# Redesigning an antibody against a putative sigma factor, one substitution at a time

The target was a putative RNA polymerase sigma factor from Deinococcus, possibly one domain of it. Sigma factors help bacterial RNA polymerase find its promoters.

Target sequence: MRASTEMSTLSDAELLCALAQNELEALRELHRRYARLLYAMAERSKVPDPEARVQETWLQIMRQAHCHASTSLEARMWLIGTAQRVLMPQEQRLATSALLTA

Starting design, an antibody Fv with heavy and light chains: VH: EVQLQQSGPGLVKPSQTLSLTCAISGDSISSALSYWNWIRQSPSRGLEWLGRTSLSYRGSNDYAVSVKSRITINPDTSKNQFSLQLNSVTPEDTAVYYCARRLILLRGRSFSESIAVWGQGTMVTVSS VL: QAVVTQPASVSGSPGQSITISCTGTSSDIGGDDYVSWYQQHPGKAPKLIIYENSKRPSGISYRFSGSKSGNTASLTISGLQAEDEANYYCSSDTGINSFGGGTKVTVL

The two are predicted to dock like this:
């Protein structure tokens, strides 16, 4: 068994870097820190299947973790922003994207 | 519907290399959230994890300390299979060897791992 | 390395319920860690019967139920049948090498 204490001392930014390197224990620690918040966000967004949308959110965090280093966002804000994009209704996401590119 | 089919010799002489192969059907060895494992079982040691491989961004292998100096696990994406090599075997390496798929599940607030699929097992005897 | 503990054997008569315990520490079983249970008949590979403490994969009889409280997980087999005679292993989801030693279930 790998002790989770090693990851528990890392910052969110360090965990995102480790996740970009395929360190599964970084995913476990980020989940420990943020799972309740992300689930609450999913429930508040009133999506039909909040558990599935939270799973999709985590998959997008894993896929995009390498992108965090190229942004100026704090890791916490990056994580929340990623979750917001996945949890928004599709038409709302499209409308927001069009506004930002106009 | 993922299935794991093992192949390899069941008798190996001491000091030689044990070599087994696990073929994957029903999904890709490159599948996200999947780890491909070798586990062995003997009366004296029970179920013993040996190591795993994953074909993520940097590729990674993780091996049990007890065998780390002797073990290699190799993925082969072109054949959709992965192998075990255990060098310098002794009679203590006699066991049933299993390949296995470990899945990561992220539902709601839960994070779980389980070994959902096992190969059929290969009895390997190390004897003169 | 932390080791989860199971009784070596449990027996029961057809139709009865039996319970197998799996005990560890707060870092093995306790907290947010999930427990899985595996059934193994002689000469066959282990089969996953319980994951996430209490969930059954498709095709697993409702007679199998799981629970966790504190540092102890439990597998209960109700309506015991002859085909339930097998070895049963628990495992913590956080560690691949934290299999219990196994419990042999005998149907009398």
């Amino acid at each position: 068994m790998r002790a989770s204490t090693e990851m528990s001392t890392l910052s969110d930014a360090e965990l995102l870097c480790a996740l970009a390197q395929n360190e599964l224990e970084a995913l476990r620690e980020l989940h420990r820190r943020y799972a309740r918040l992300l689930y609450a966000m999913a429930e508040r967004s009133k999506v039909p299947d909040p558990e599935a949308r939270v799973q999709e959110t985590w998959l997008q965090i894993m896929r995009q973790a390498h992108c965090h280093a190229s942004t100026s966002l704090e890791a916490r804000m990056w994580l929340i922003g990623t979750a917001q994009r996945v949890l928004m209704p599709q038409e709302q996401r499209l409308a927001t994207s069009a506004l930002l590119t106009a | 519907e993922v299935q794991l089919q093992q192949s390899g010799p069941g008798l190996v002489k001491p000091s030689q290399t044990l070599s087994l192969t696990c073929a994957i059907s029903g999904d890709s060895i490159s599948s996200a959230l999947s780890y491909w494992n070798w586990i062995r079982q003997s009366p004296s040691r029970g179920l013993e994890w040996l190591g795993r491989t994953s074909l993520s961004y940097r590729g990674s292998n993780d091996y049990a300390v007890s065998v780390k100096s002797r073990i290699t696990i190799n993925p082969d994406t072109s054949k959709n299979q992965f192998s075990l090599q255990l060098n310098s075997v002794t009679p203590e390496d006699t066991a049933v060897y299993y390949c296995a798929r470990r899945l990561i599940l992220l539902r709601g607030r839960s994070f779980s791992e389980s070994i959902a699929v096992w190969g059929q097992g290969t009895m390997v005897t190390v004897s003169s | 390395q932390a080791v989860v503990t199971q009784p070596a054997s449990v027996s029961g008569s057809p139709g009865q319920s039996i319970t197998i315990s799996c005990t560890g520490t707060s870092s093995d079983i306790g907290g947010d860690d999930y427990v899985s249970w595996y059934q193994q008949h002689p000469g066959k590979a282990p089969k996953l019967i319980i994951y996430e403490n209490s969930k059954r994969p498709s095709g697993i009889s409702y007679r199998f139920s799981g629970s966790k409280s504190g540092n102890t997980a439990s597998l209960t087999i109700s309506g015991l049948q002859a085909e339930d005679e097998a070895n049963y292993y628990c495992s913590s989801d956080t560690g691949i090498n934290s299999f219990g030693g196994g419990t042999k279930v005998t149907v009398l």

Residues are numbered sequentially along each chain. Every structure and outcome here was computed, not measured, and experiments could disagree.

## The site

The antibody sat on a mostly helical surface. Target residues L24, L27, L59, M62 and W58 supplied greasy and aromatic surface. Around them lay charged and polar groups: R28, R36 and R63 were basic, E23 and E51 acidic, and N22, H31 and Q55 polar.

In the starting design the heavy chain did most of the work. In CDR-H1, L33 lay against target L59 and M62, and Y35 against L24. In CDR-H3, L106 nestled among L27, H31 and W58, F111 covered L27, R28 and H31, and E113 formed a salt bridge with R28. R109, also in CDR-H3, sat against R36 and Y39, with its positive charge close to that of R36. The light chain contributed little beyond T94 against R28.

Each design below was built on the incumbent, the best design up to that point.

## Heavy-chain G108A + light-chain S92D

For G108A + S92D, predicted binding to the target was steady, and the incumbent stayed. Heavy-chain G108, in CDR-H3, had only grazed the target; A108 rested on Y39, and its backbone hydrogen-bonded to E51. Light-chain position 92, in CDR-L3, had no steady contact before or after. The small gain at 108 may have been offset by heavy-chain R109 losing its contact with R36.

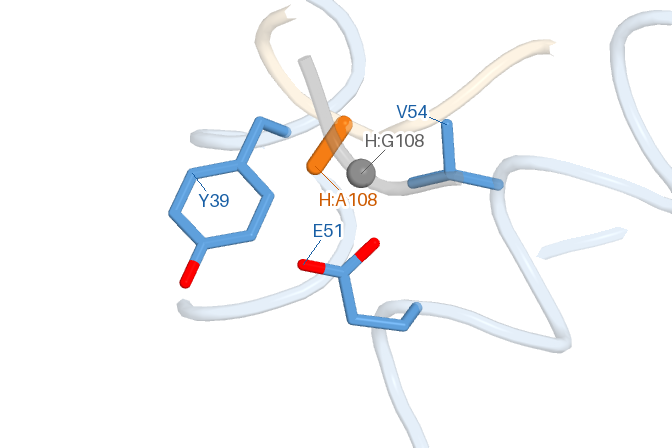
Close-up of heavy-chain G108A, with the old side chain in gray, the new one in orange and target residues Y39, E51 and V54 in blue. Here and below, any dashes link polar atoms that lie close in one sampled model; the description keeps to bonds found in a majority of the models.

## Heavy-chain R58Y + light-chain G95R

With R58Y + G95R in place, the binder was predicted to match the incumbent, which was kept. In CDR-H2, R58 had only skimmed target Q21, while Y58 settled against it. In CDR-L3, G95 had skimmed M1, while R95 lay against E25. Both contacts were probably too peripheral to matter much.

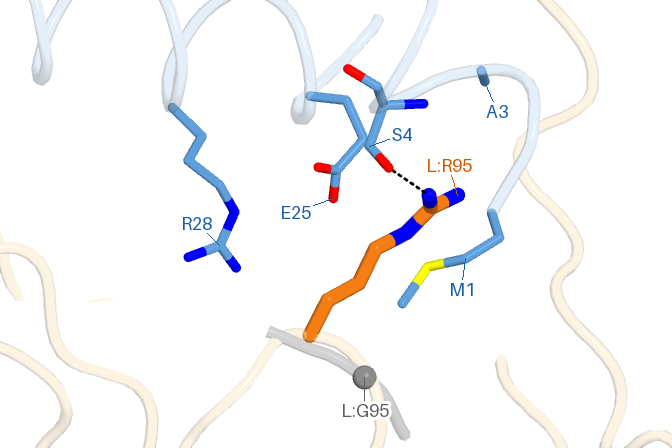
Close-up of light-chain G95R, with target residues M1, A3, S4, E25 and R28.

## Heavy-chain R109D + light-chain G31Y

R109D + G31Y versus the incumbent: predicted to be stronger, so both substitutions were carried forward. Heavy-chain R109 had placed a positive charge near target R36. D109 reversed that charge and rested on A35. Relief from like-charge repulsion is a plausible reason. Light-chain position 31, in CDR-L1, touched nothing steadily in either form, but the two substitutions were not separated.

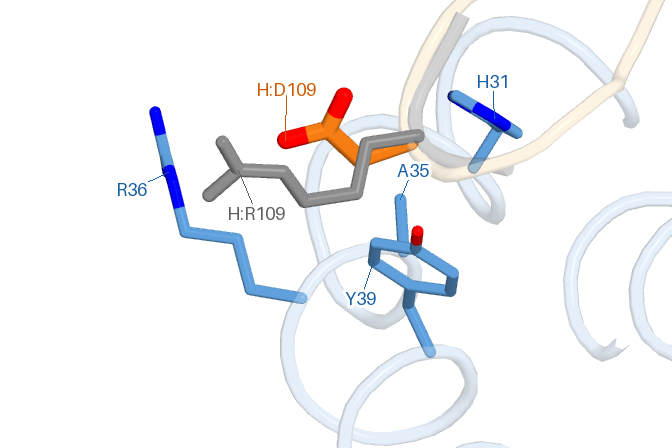
Close-up of heavy-chain R109D, with target residues H31, A35, R36 and Y39.

## Heavy-chain Y35S + Y57N + R107G

Following Y35S + Y57N + R107G, the complex showed improved predicted binding, and all three substitutions joined the incumbent. The pose shifted. Y35 gave up its packing on target L24, and N57, in CDR-H2, took up a contact there. R107, in CDR-H3, had bridged to D49 and leaned on E51; G107 instead made a backbone hydrogen bond to Q55. Elsewhere, I104 gained a backbone hydrogen bond to Q55, while E113 lost its salt bridge with R28. The contacts don't show which substitution helped.

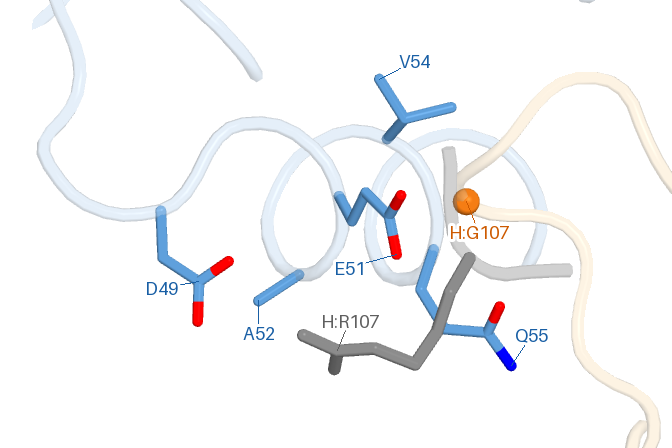
Close-up of heavy-chain R107G, with target residues D49, E51, A52, V54 and Q55.

## Heavy-chain L33G + G107R

L33G + G107R appeared strongly detrimental to predicted binding, so the incumbent stayed. L33 had packed on target L59 and M62; G33, with no side chain, merely brushed them. At 107, the backbone hydrogen bond to Q55 disappeared, and the arginine found no firm partner. The pose also shifted. Losing a greasy side chain beside L59 and M62 probably hurt, though the share owed to G107R is unknown.

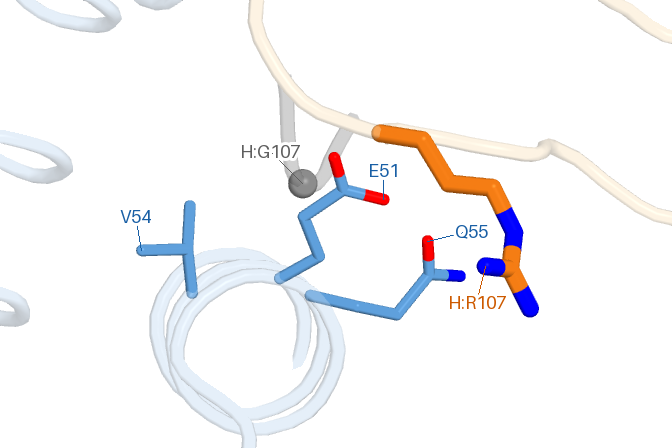
Close-up of heavy-chain G107R, with target residues E51, V54 and Q55.

## Heavy-chain L106N

Introducing L106N into the binder sharply lowered its predicted affinity for the target, and the incumbent stayed. This substitution came alone. L106 had been buried against target L27, H31 and W58, with backbone hydrogen bonds to H31 and Q55. The model gave no placement of N106 reliable enough to interpret. A polar side chain was likely a poor replacement for leucine beside L27 and W58.

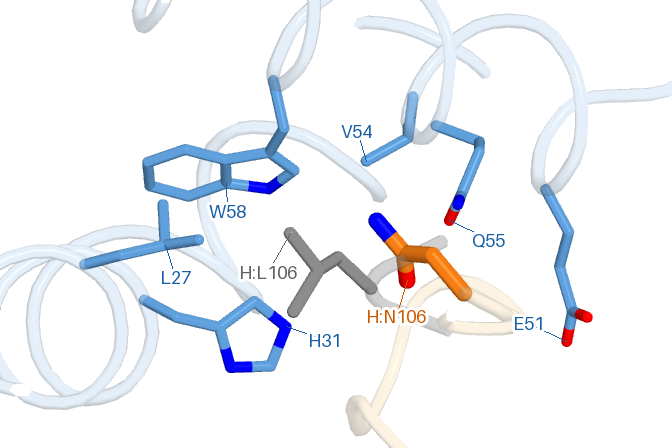
Close-up of heavy-chain L106N, laid onto the earlier design's pose, with target residues L27, H31, E51, V54, Q55 and W58.

## Heavy-chain A32L

For A32L, predicted binding was higher, and the substitution was carried forward. A32, in CDR-H1, had rested on target M62. L32 kept that contact and added R63. The larger hydrophobic side chain probably covered more of the target's surface.

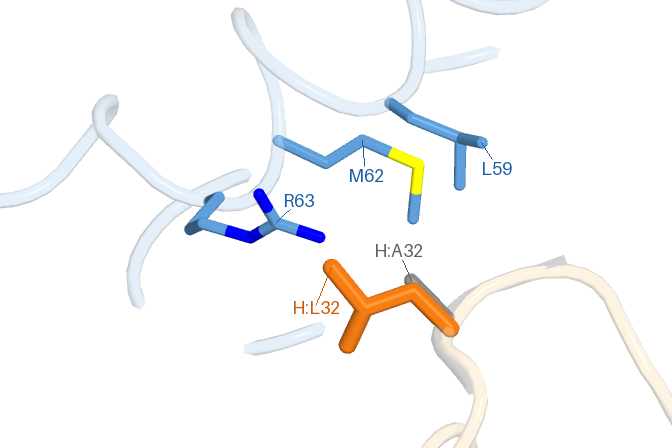
Close-up of heavy-chain A32L, with target residues L59, M62 and R63.

## Heavy-chain L106R + D109P

With L106R + D109P in place, the binder was predicted to underperform the incumbent by a wide margin, so the incumbent stayed. L106 still held its place among target L27, H31 and W58, and D109 now lay against R36. Neither replacement could be placed with confidence. A charged side chain at 106 probably suited that greasy pocket badly, as polar asparagine had; what D109P added can't be separated.

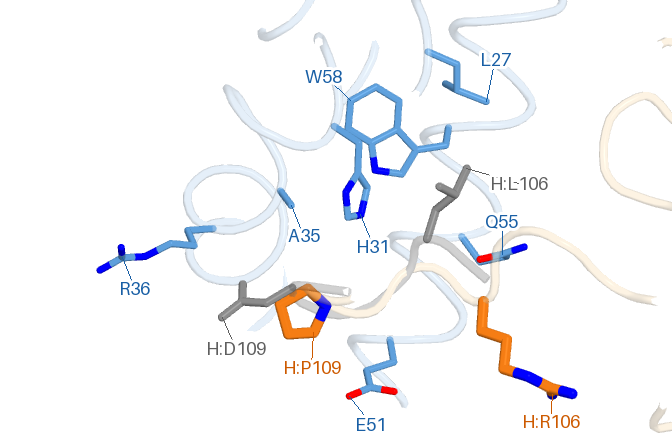
Close-up of heavy-chain L106R + D109P, laid onto the earlier design's pose, with target residues L27, H31, A35, R36, E51, Q55 and W58.

## Heavy-chain L55Y + R58F + G108R

L55Y + R58F + G108R versus the incumbent: equivalent by prediction, and the incumbent was kept. In CDR-H2, Y55 only grazed target N22, and F58 traded a salt bridge with E23 for packing on Q21. In CDR-H3, R108 lay against R36 and Y39, bringing like charge close to R36. The pose shifted and several backbone hydrogen bonds were rearranged. Gains and losses may simply have balanced.

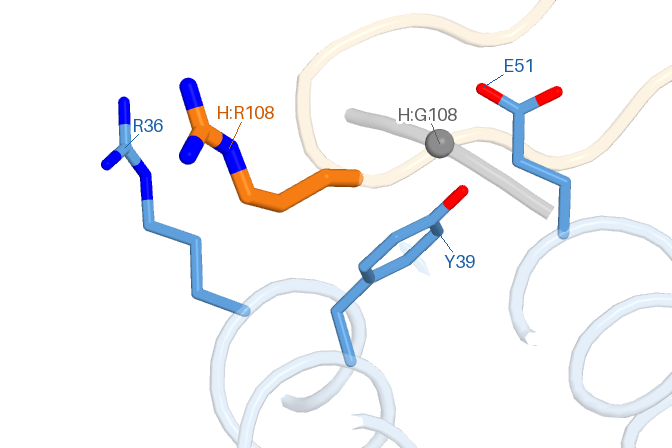
Close-up of heavy-chain G108R, with target residues R36, Y39 and E51.

## Heavy-chain L103S + G107N

Following L103S + G107N, the complex showed severely impaired predicted binding, and the incumbent stayed. Both positions are in CDR-H3. L103 had only brushed target Q55, and S103 made no steady contact. G107 lost its backbone hydrogen bond to Q55, while N107 leaned on E51. The pose shifted and L106 lost its packing on L27, which may account for much of the drop.

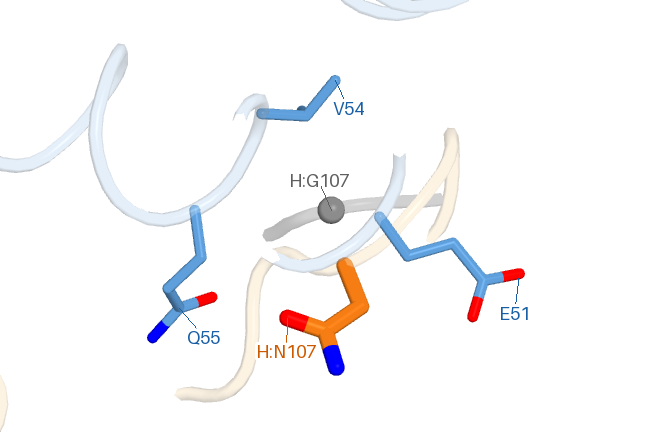
Close-up of heavy-chain G107N, with target residues E51, V54 and Q55.

## Heavy-chain F111E

F111E appeared strongly detrimental to predicted binding, and the incumbent stayed. This too was a lone substitution. F111, in CDR-H3, had covered target L24, L27, R28 and H31. E111 had no trustworthy placement. A charged group was probably a poor substitute for an aromatic ring against the two leucines, even with R28 nearby.

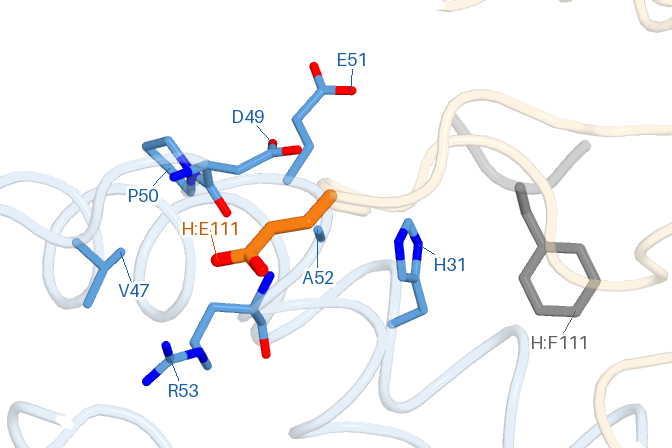
Close-up of heavy-chain F111E, laid onto the earlier design's pose, with target residues H31, V47, D49, P50, E51, A52 and R53.

## Heavy-chain L55Y + E113Q

Introducing L55Y + E113Q into the binder kept its predicted affinity for the target, and the incumbent stayed. Y55 again just reached target N22. E113 had no steady contact in the incumbent, and Q113 only grazed R28. With so little at stake at either position, a flat result is unsurprising.

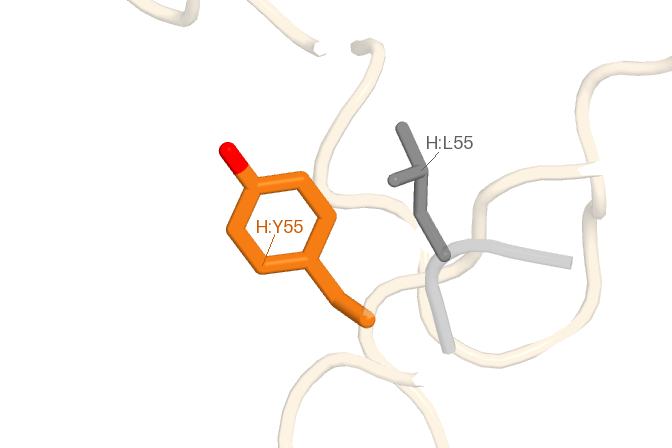
Close-up of heavy-chain L55Y, with no target residue close enough to be drawn.

## Heavy-chain L103F + light-chain K55E

For L103F + K55E, predicted binding was steady, and the incumbent stayed. Heavy-chain F103 brushed target Q55 much as L103 had. Light-chain K55, in CDR-L2, had formed a salt bridge with E51, which E55 could not, as both are acidic. That bridge may have contributed little.

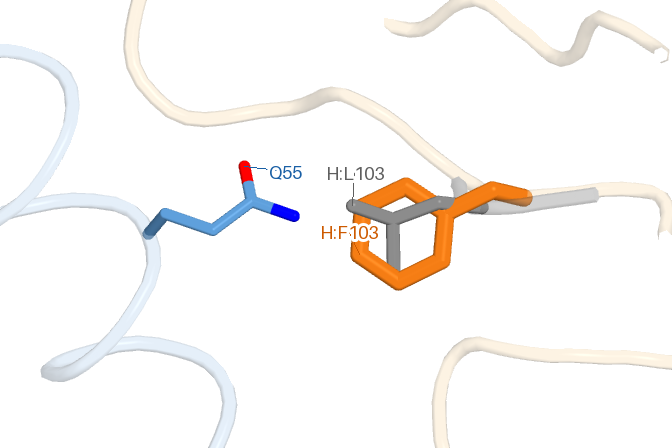
Close-up of heavy-chain L103F, with target residue Q55.

## Heavy-chain G108R

With G108R alone in place, the binder was predicted to match the incumbent, which was kept. R108 lay against target R36 and Y39, while G108's backbone hydrogen bond to H31 was lost. Backbone bonds from G107 and S110 to H31 appeared instead, perhaps compensating.

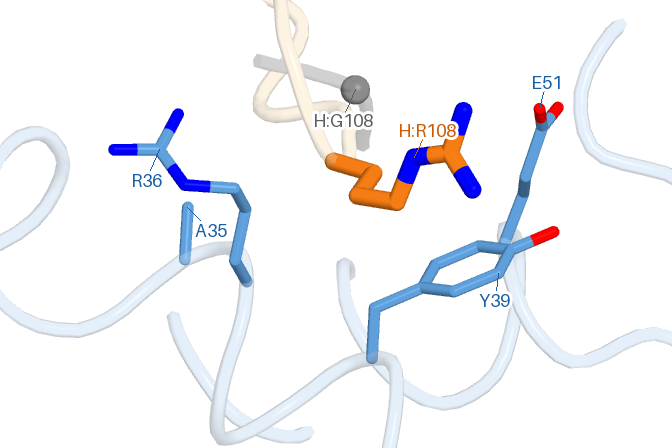
Close-up of heavy-chain G108R, with target residues A35, R36, Y39 and E51.

## Heavy-chain L33P + S110Q

L33P + S110Q versus the incumbent: predicted to be weaker, so the incumbent stayed. P33 still packed on target L59 and M62, and Q110, in CDR-H3, grazed H31 just as S110 had. The pose shifted, and E113 regained its salt bridge with R28. These contacts don't explain the drop.

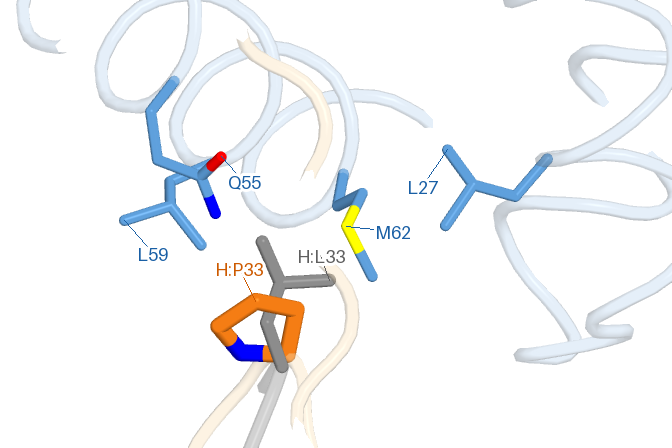
Close-up of heavy-chain L33P, with target residues L27, Q55, L59 and M62.

## Heavy-chain L55Y

Following L55Y alone, the complex showed unchanged predicted binding, and the incumbent stayed. Y55 only skimmed target N22. Neighboring S56 and N57 gained contacts with L24 and N22, apparently without much effect.

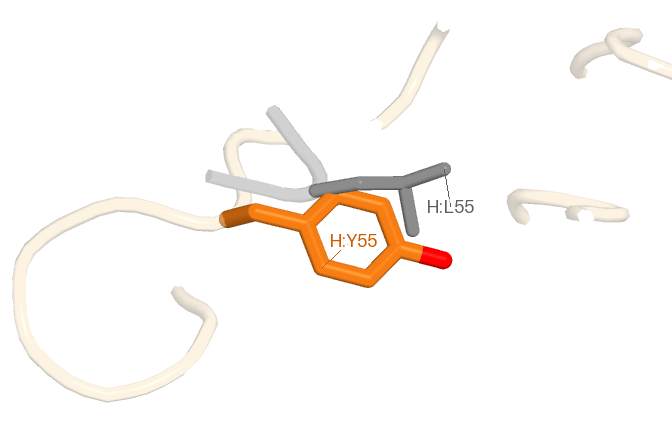
Close-up of heavy-chain L55Y, with no target residue close enough to be drawn.

## The final design

The overall best was the design set by A32L. It carried heavy-chain A32L, Y35S, Y57N, R107G and R109D, plus light-chain G31Y, and was predicted to bind far better than the starting design.

Final design: VH: EVQLQQSGPGLVKPSQTLSLTCAISGDSISSLLSSWNWIRQSPSRGLEWLGRTSLSNRGSNDYAVSVKSRITINPDTSKNQFSLQLNSVTPEDTAVYYCARRLILLGGDSFSESIAVWGQGTMVTVSS VL: QAVVTQPASVSGSPGQSITISCTGTSSDIGYDDYVSWYQQHPGKAPKLIIYENSKRPSGISYRFSGSKSGNTASLTISGLQAEDEANYYCSSDTGINSFGGGTKVTVL

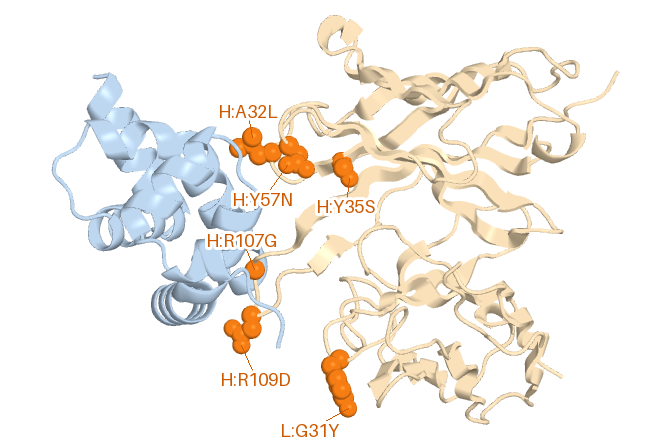
The whole final complex, with the target in pale blue, the binder in pale orange and the side chains that differ from the start as orange spheres.

## What this target wants from a binder

The predictions favored a greasy core from the heavy chain. Position 106 needed a hydrophobic side chain such as leucine against target L27 and W58: asparagine alone was predicted to be very costly, and arginine failed alongside D109P. Position 111 favored phenylalanine over glutamate against L24 and L27.

In CDR-H1, leucine at 32 was predicted to help by covering M62 and R63. Leucine also looked best at 33, against L59 and M62, though glycine and proline there were each tested with a partner.

Near R36, aspartate at 109 looked better than arginine, with the doubt that G31Y came along. Glycine at 107 arrived in a favorable trio, and both later replacements came in poor pairs, so keeping it is sensible but unproven.

Heavy-chain positions 55 and 108 looked tolerant, and 58 probably was too, despite its salt bridge with E23. What the predictions most clearly advise against is putting polar or charged side chains into the greasy core.